Design review of a minibinder against a protein adenylyltransferase

The target is a protein adenylyltransferase, or possibly one domain of it. The site is a largely hydrophobic stretch of helix, together with the loop leading into it and a nearby strand flanked by acidic residues.

Target sequence: MTRIINVKIPGEKIKEFCRRNHITRISLFGSALHGDFREDSDIDLLVEFDPDHIPGLIRLAGMEIELTELLGRKVDLRTPQDLSGYFRQEVMNEAQVQYAEG

Starting binder, 89 residues: GPPPKSIKELAKEFLIEFQKARKKFMKENGYKSEDEPLSPEELAEIFNYVYKRFKKRGENTSGLVEDFLLDLDPDYAKGFKEALKKLNN

Here is the predicted structure of the unmutated complex.
Amino acid sequence: MTRIINVKIPGEKIKEFCRRNHITRISLFGSALHGDFREDSDIDLLVEFDPDHIPGLIRLAGMEIELTELLGRKVDLRTPQDLSGYFRQEVMNEAQVQYAEG
Amino acid sequence: GPPPKSIKELAKEFLIEFQKARKKFMKENGYKSEDEPLSPEELAEIFNYVYKRFKKRGENTSGLVEDFLLDLDPDYAKGFKEALKKLNN
């Protein structure tokens, strides 16, 4: 039986990653927020980028791999555009900010 | 049959295969580490190898070249595009 665990994001490492990759905001969402996060759950992260530095899909995959290594757990990296239009605003409103520029 | 791959899944698989091919190329060509710089021509050869394998598998490779270019310095990208065009003529 998979245990439910709390997600902990290292603040300084995340800040450095975001600055290097032109990320203006990174937030937790999904199971990590709702008390059903398990040992085998992916960490769902919502990223928003500087509009002048929007990455392509290959670069985004590279960021996902790097974050997986950093956090020691598989990361599912999403942008607002990746979210369903029906639920996008709700997800963005509920997401727990881990780093925001400014 | 299995559901079609998402564009996100395809890009991730491409990156993984590209990194494997790059590592093999660098080892076979006597590079000391994966951190050493490649010429645009060398990078284009590695990219094209993986790209053609994906096309042969029936993958939808539309936009992968353009996506890869987003990550390259403009002057370097020019050499890469010229080399890729030559490899495909």
């Amino acid at each position: 039986m998979t245990r439910i665990i709390n997600v902990k994001i290292p603040g300084e490492k995340i800040k450095e990653f975001c600055r290097r990759n032109h990320i203006t905001r990174i937030s937790l969402f999904g199971s990590a927020l709702h008390g059903d996060f398990r040992e085998d759950s992916d960490i769902d992260l919502l990223v928003e980028f500087d509009p002048d530095h929007i990455p392509g899909l290959i670069r985004l995959a590279g960021m996902e791999i790097e974050l997986t290594e950093l956090l020691g757990r598989k990361v599912d990296l999403r942008t607002p555009q990746d979210l369903s239009g029906y639920f996008r605003q709700e997800v963005m409103n509920e997401a727990q900010v881990q780093y925001a520029e400014g | 049959g299995p559901p079609p791959k998402s564009i996100k899944e395809l890009a991730k698989e491409f990156l993984i295969e590209f990194q494997k091919a790059r590592k093999k190329f660098m080892k076979e060509n006597g590079y000391k580490s994966e951190d050493e710089p490649l010429s645009p021509e060398e990078l284009a050869e590695i990219f094209n190898y993986v790209y053609k394998r994906f096309k042969k598998r029936g993958e939808n490779t539309s936009g992968l070249v353009e996506d890869f270019l987003l990550d390259l310095d403009p002057d370097y990208a020019k050499g890469f595009k010229e080399a890729l065009k030559k490899l495909n003529n």

All structures and binding outcomes here are computed predictions, not assay measurements.

The binder meets the target with helices 1 and 3. Each variant applies one or more swaps to the parent sequence, meaning the best binder so far.

1. L15Y/D67F. The binder's Leu15, on helix 1, rests against the target's Ile58 and Ala61. Its Asp67, on helix 3, lies against target Gly56, Leu57 and Ile58 and hydrogen-bonds to the backbone of the latter two. Predicted binding after these swaps is weaker. The variant cannot be placed reliably on the target, so contacts do not explain the loss.

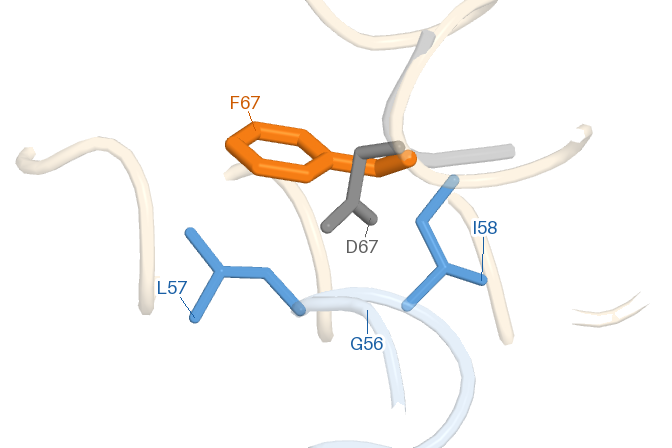
D67F beside target Gly56, Leu57 and Ile58, with the old side chain in gray, the new one in orange and target residues in blue. Dashes in these pictures mark polar contacts in a single prediction; the discussion ignores those that don't recur across predictions.

2. I7V/D67N. Ile7, on helix 1, contacts the target's Leu57, whose backbone Asp67 holds. Edited this way, the binder is expected to bind much less strongly. No dependable bound structure emerges. Asparagine keeps aspartate's shape without its charge, which suggests that the charge matters, although the smaller valine may contribute.

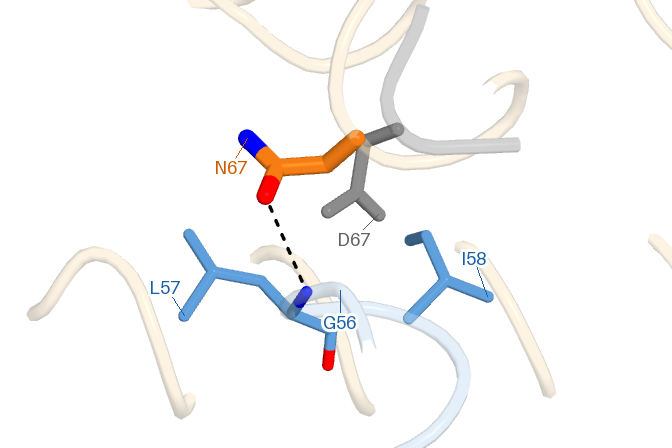
D67N with the target's Gly56, Leu57 and Ile58.

3. L15R/L64F/L70M. Leu15 touches target Ile58 and Ala61; on helix 3, Leu64 also meets Ile58, and Leu70 grazes target Gly56. With these swaps, modelled binding gets worse. Arg15 lies against target Ile58 and Gly62, Phe64 stays on Ile58, Met70 settles onto Gly56, and the binder's Ile16 gains target Ile65. These contacts do not explain the decline, though placing a charge on a hydrophobic patch may carry a cost.

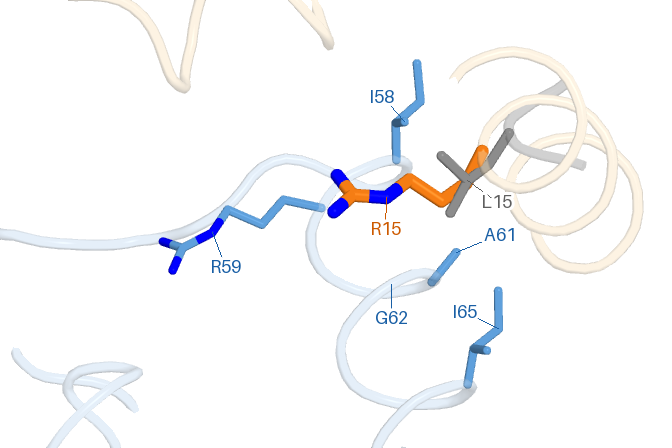
L15R with target Ile58, Arg59, Ala61, Gly62 and Ile65.

4. L64I/D67E/L70V. All three positions lie on helix 3, where Leu64 meets target Ile58, Asp67 bonds to the backbone there, and Leu70 skims target Gly56. Binding after the swaps is predicted to be weaker. The new contacts are uncertain. Isoleucine and valine branch close to the backbone and could suit this helix less well than leucine.

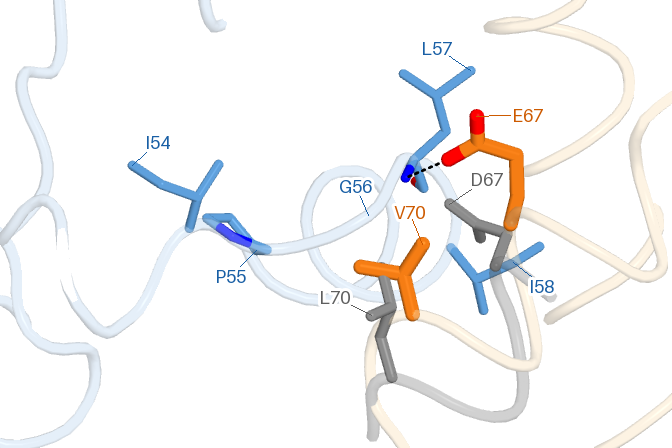
D67E and L70V with target Ile54, Pro55, Gly56, Leu57 and Ile58.

5. F14Y/L15K/F68Y. Phe14 and Leu15 on helix 1 and Phe68 on helix 3 all contact the target's Ile58. With these changes, the binder is expected to bind less strongly. Its placement is unresolved, but each swap adds a polar group around a hydrophobic target side chain, a plausible penalty.

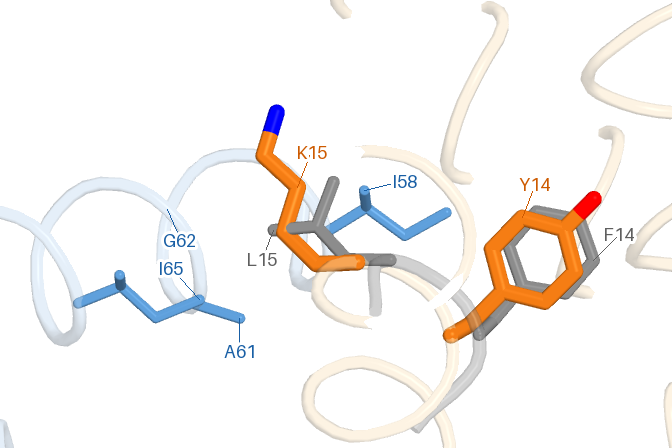
L15K and F14Y with target Ile58, Ala61, Gly62 and Ile65.

6. L15F/D67R/F68Y. The original residues all touch target Ile58, with Asp67 also bonding to its backbone. Here, computed binding gets much worse, and no reliable complex is found. Arginine cannot accept hydrogen bonds as aspartate does, making it a likely cause, though the two aromatic swaps may share the blame.

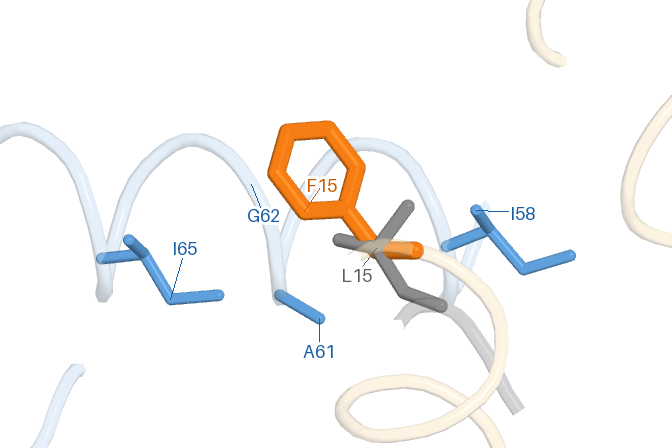
L15F with the target's Ile58, Ala61, Gly62 and Ile65.

7. I7P. Ile7 sits early in helix 1, against the target's Leu57. Predicted binding after this swap is stronger, and Pro7 enters the parent sequence. Proline only brushes Leu57, so added packing is not the explanation. It is often well tolerated in a helix's first turn, and its rigidity may help set the local backbone.

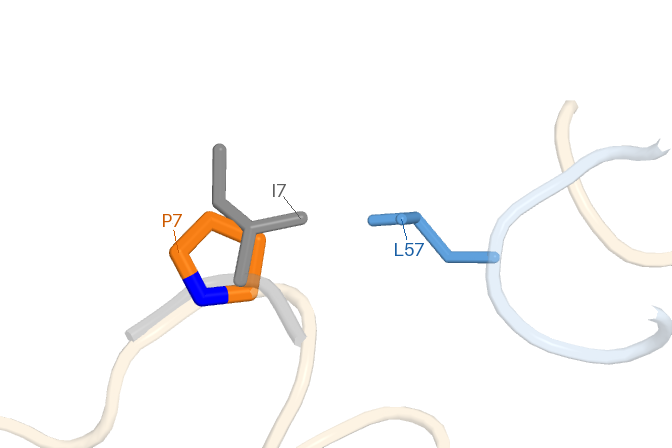
I7P beside the target's Leu57.

8. F14M/I16V/L70E. In the new parent, Phe14 lightly touches target Ile58, Ile16 on helix 1 rests on target Ile65, and Leu70 grazes target Gly56. So edited, the binder is expected to bind far less strongly. There is no trustworthy bound arrangement to inspect. Reduced hydrophobic bulk on helix 1, the added negative charge, or both could be responsible.

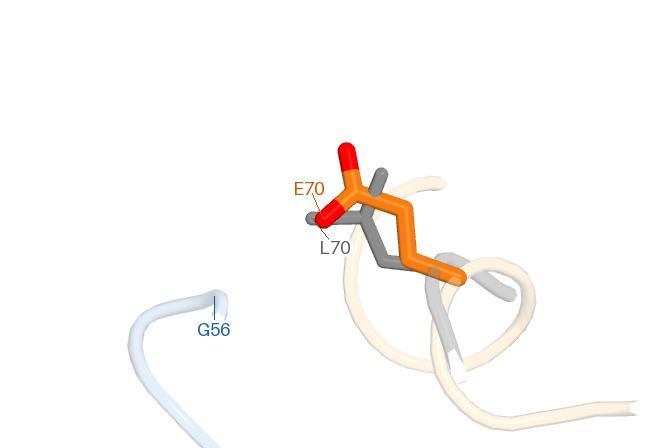
L70E near target Gly56, with the variant overlaid on the parent's pose.

9. K32E/L70D. Lys32 lies in a binder loop with no lasting target contact, while Leu70 just reaches target Gly56. For this pair, predicted binding gets much worse, and the interface is unresolved. Both swaps make the binder more negative. Together with variant 8, this hints that an acid at position 70 is unwelcome, although neither variant isolates it.

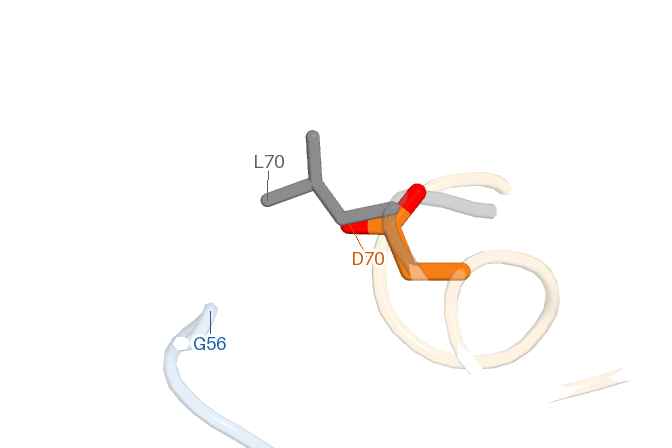
L70D beside the target's Gly56.

10. K8R/L15Y. Lys8, on helix 1, forms salt bridges with target Glu64 and Asp76 and bonds to the backbone of target Leu77, close to the like-charged Arg78. Leu15 contacts target Ile58 and Ala61. Modelled binding after the swaps is stronger, and both are carried forward. Arg8 keeps Glu64 and Leu77, remains near Arg78, and trades Asp76 for target Asp82. Tyr15 spans target Ile58, Gly62 and Ile65. Arginine's reach and tyrosine's broad ring could each help. L15Y also appears in variant 1, which now points toward D67F as the problem there.

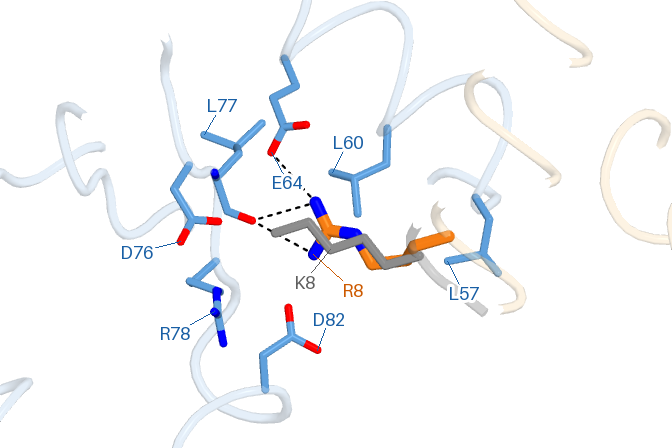
K8R with target Leu57, Leu60, Glu64, Asp76, Leu77, Arg78 and Asp82.

11. V65A/D67Q. The binder's Val65, on helix 3, makes no persistent target contact; Asp67 bonds to the backbone of target Leu57 and Ile58. With both replaced, the binder is predicted to bind less strongly. Ala65 stays off the interface, and Gln67 keeps the bond to Leu57 but not to Ile58. Binder Leu64 also loses Ile58, while binder Asp71 gains a bond to the backbone of target Arg59, apparently too little to compensate.

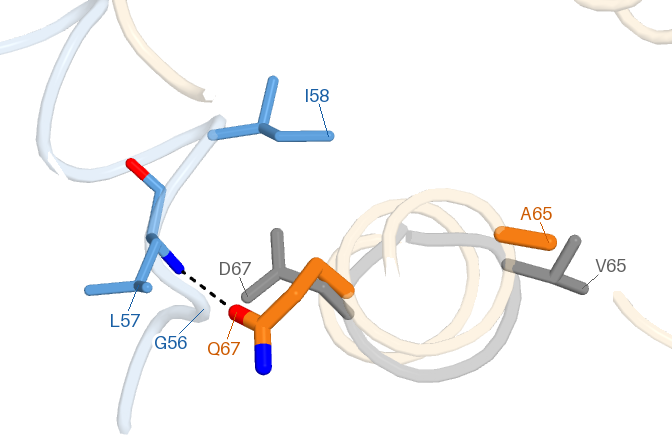
D67Q and V65A with target Gly56, Leu57 and Ile58.

12. D67Q. This time Asp67, nestled against target Gly56, Leu57 and Ile58, changes alone. Predicted binding gets worse. Gln67 again gives up the Gly56 contact and the Ile58 hydrogen bond, and Asp71 again bonds to target Arg59. Leu57 and Ile58 begin a target helix, where exposed backbone NH groups typically favor a negative partner. A short aspartate probably caps that end better than a longer, neutral glutamine.

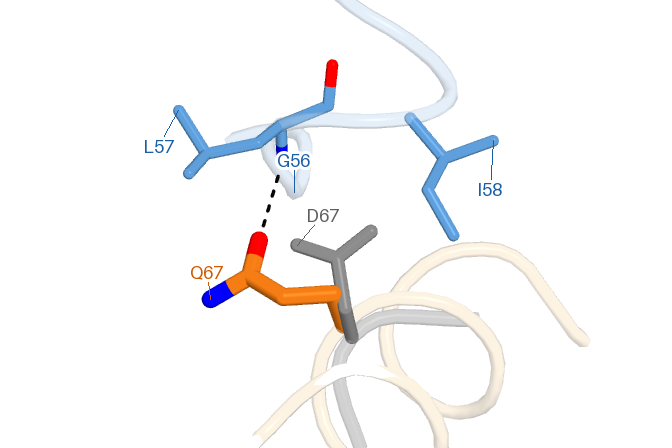
D67Q beside the target's Gly56, Leu57 and Ile58.

13. A11G/L64A/D67T. Ala11, on helix 1, fits against target Leu57 and Ile58, Leu64 contacts Ile58, and Asp67 holds the backbone of both target residues. Computed binding after these swaps is far weaker. The binder has no well-defined position, plausibly because it loses hydrophobic packing and the charged cap together. Glycine may also loosen helix 1.

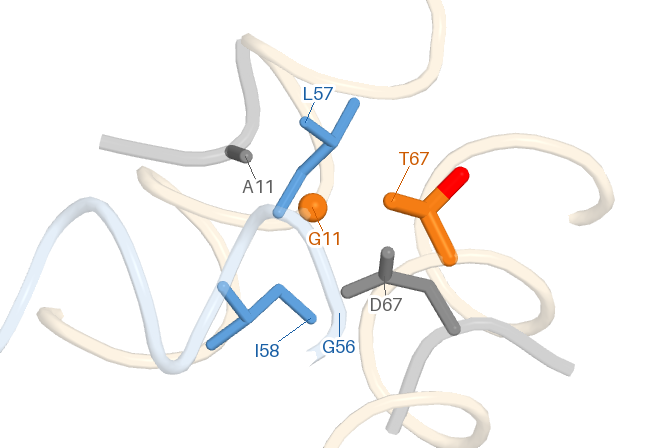
D67T and A11G with target Gly56, Leu57 and Ile58, overlaid on the parent's pose.

14. A11W/L64Y/F68H. Ala11, Leu64 and Phe68 all help enclose the target's Ile58. If they are swapped this way, the binder is expected to bind much less strongly. The new contacts cannot be read with confidence. Tryptophan probably crowds the space that alanine fills, while tyrosine and histidine make the enclosure more polar.

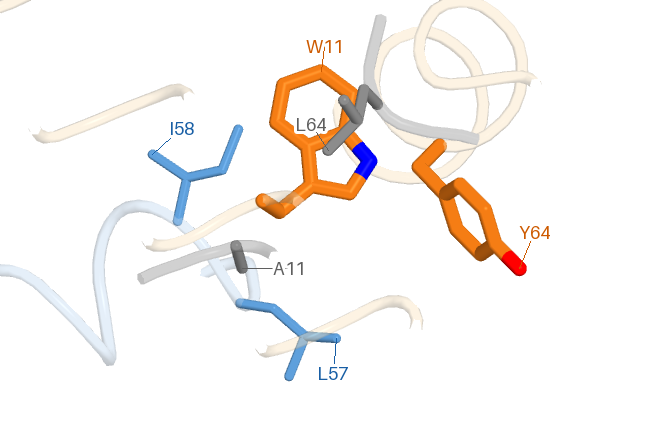
A11W and L64Y with target Leu57 and Ile58, superimposed on the parent's pose.

15. R8K/Y15R/D67F. Arg8 pairs with target Glu64 and Asp82, Tyr15 covers target Ile58, Gly62 and Ile65, and Asp67 bonds to the start of that helix. With this combination, modelled binding gets much worse, leaving no credible bound geometry. Phenylalanine's side chain cannot make aspartate's hydrogen bonds, and the other swaps remove both residues gained in variant 10, so several losses may add up.

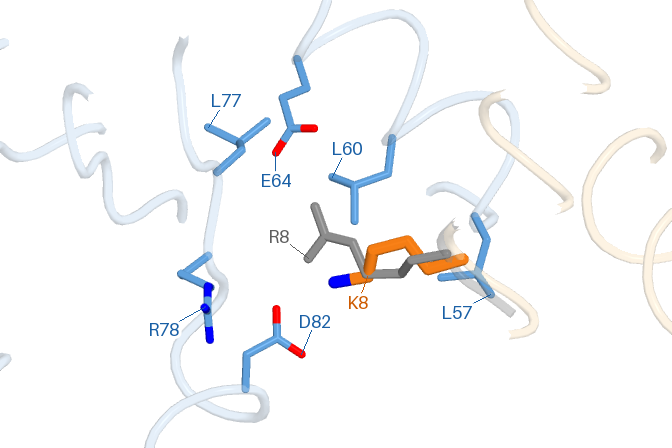
R8K with target Leu57, Leu60, Glu64, Leu77, Arg78 and Asp82, overlaid on the parent's pose.

16. A11K/F68A. Ala11 touches target Leu57 and Ile58, and Phe68 meets Ile58 from helix 3. Binding after these swaps is predicted to be much weaker. No placement is reliable, even with Asp67 retained. Lysine likely forces a long, charged chain into a tight hydrophobic spot, while losing the phenyl ring may leave a cavity.

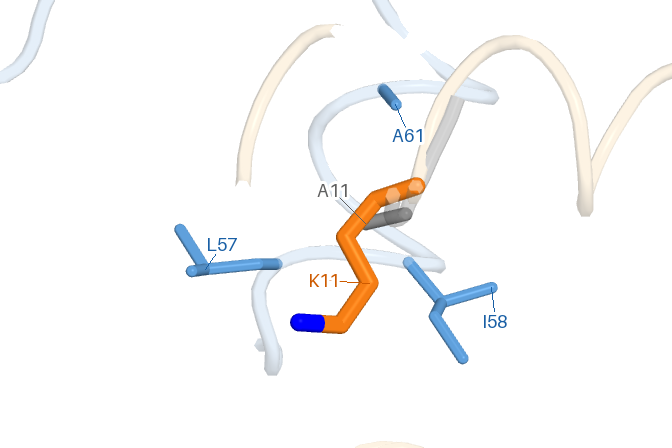
A11K with the target's Leu57, Ile58 and Ala61.

17. R8L/D71P. Arg8 engages target Glu64, Asp82 and the Leu77 backbone; Asp71, on helix 3, leans on target Arg59. Edited at both places, the binder is expected to bind far less strongly. Leu8 merely grazes target Leu57, Pro71 hardly reaches Arg59, and binder Lys12 loses its contact with target Ile65. The missing polar interactions are a likely cause, though proline may also distort helix 3.

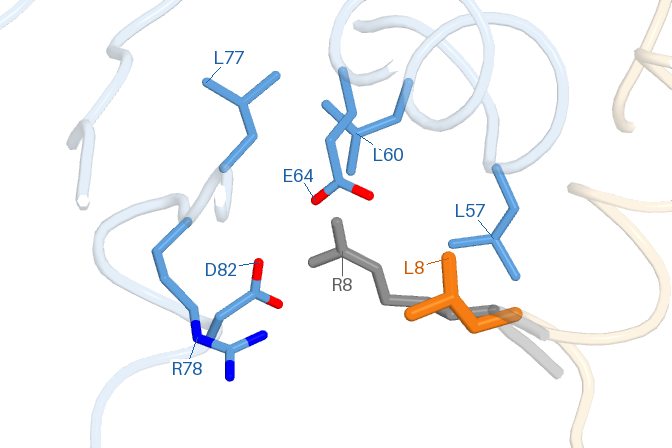
R8L with target Leu57, Leu60, Glu64, Leu77, Arg78 and Asp82.

18. L64A/D67E. Leu64 rests on target Ile58, and Asp67 combines backbone bonds with close contact to target Gly56, Leu57 and Ile58. For this variant, predicted binding gets much worse. Glu67 keeps the hydrogen bonds but packs only against Leu57, Ala64 scarcely reaches Ile58, and binder Phe68 loses that contact. Charge and hydrogen bonding seem insufficient without a snug fit around Ile58.

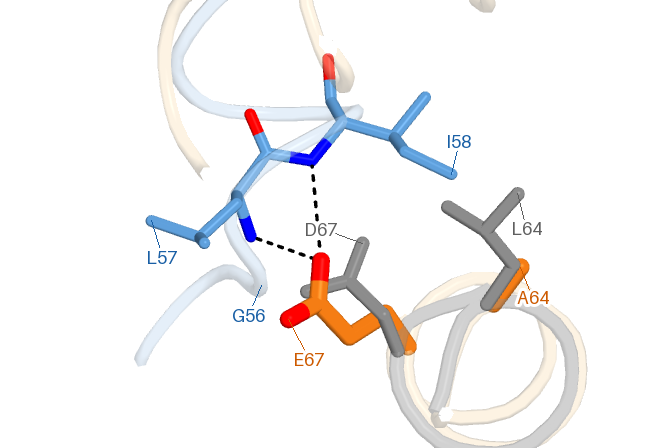
D67E and L64A with target Gly56, Leu57 and Ile58.

19. Y49K/G63F/L70K. Tyr49 on helix 2 and Gly63 on helix 3 have no consistent target contact, and Leu70 skims target Gly56. Predicted binding after these swaps is stronger, and all three are kept. Lys49 remains off the interface, Phe63 brushes target Leu57, and Lys70 lies along target Ile54 and Pro55. Binder Asp71 also gains Pro55. Wider coverage of this loop may explain the gain, but replacing glycine could also steady helix 3, and no swap is tested alone.

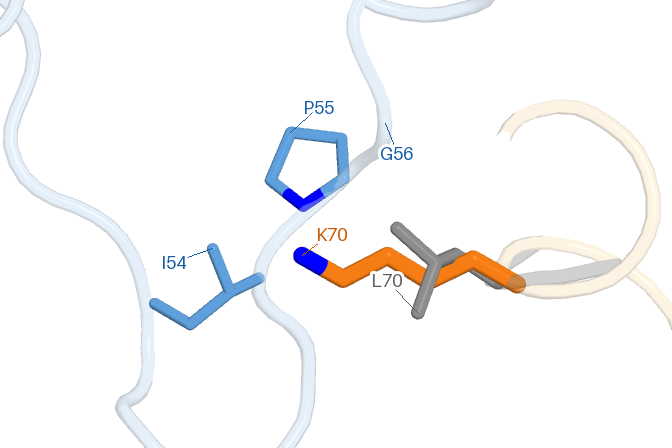
L70K with the target's Ile54, Pro55 and Gly56.

The best design overall is variant 19, which carries I7P/K8R/L15Y/Y49K/G63F/L70K. It is predicted to bind far more strongly than the starting binder, with a confidently modelled interface.

Final sequence: GPPPKSPRELAKEFYIEFQKARKKFMKENGYKSEDEPLSPEELAEIFNKVYKRFKKRGENTSFLVEDFLKDLDPDYAKGFKEALKKLNN

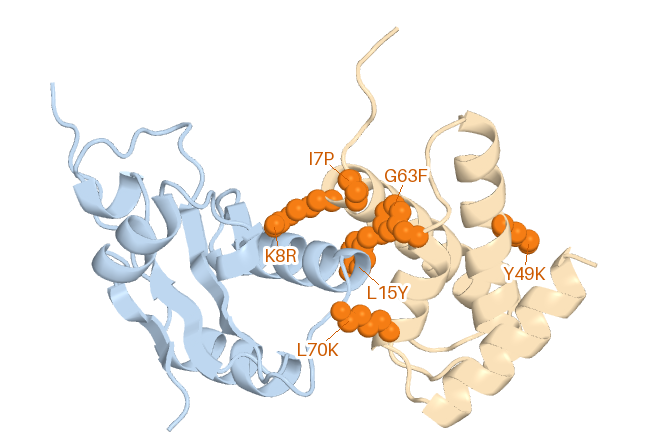
The whole final complex, with the target in pale blue, the binder in pale orange and side chains that differ from the start as orange spheres.

The predictions favor a binder that encloses the target's Ile58 and caps the start of its helix. The enclosure uses a small Ala11 and larger hydrophobic or aromatic side chains at binder positions 14, 15, 64 and 68. The cap calls for a short acid, Asp67. Every variant replacing it fares worse, although only glutamine is tested alone.

Around that center, the favored binder has a long positive side chain at position 8, reaching target Glu64, Asp82 and the Leu77 backbone, with Lys12 also pairing with Glu64. Its Tyr15 and Ile16 extend the packing to target Ile65, while Lys70 and Asp71 cover the target loop from Ile54 to Gly56. Proline at binder position 7 is the only gain shown by a single swap.

The predictions argue against bulk or charge at binder position 11, shrinking Leu64 or Phe68, positive charge at 15, an acid at 70, and leucine at 8 combined with proline at 71. These warnings all come from combined swaps, so they are firmer as a pattern than as rules for any one position.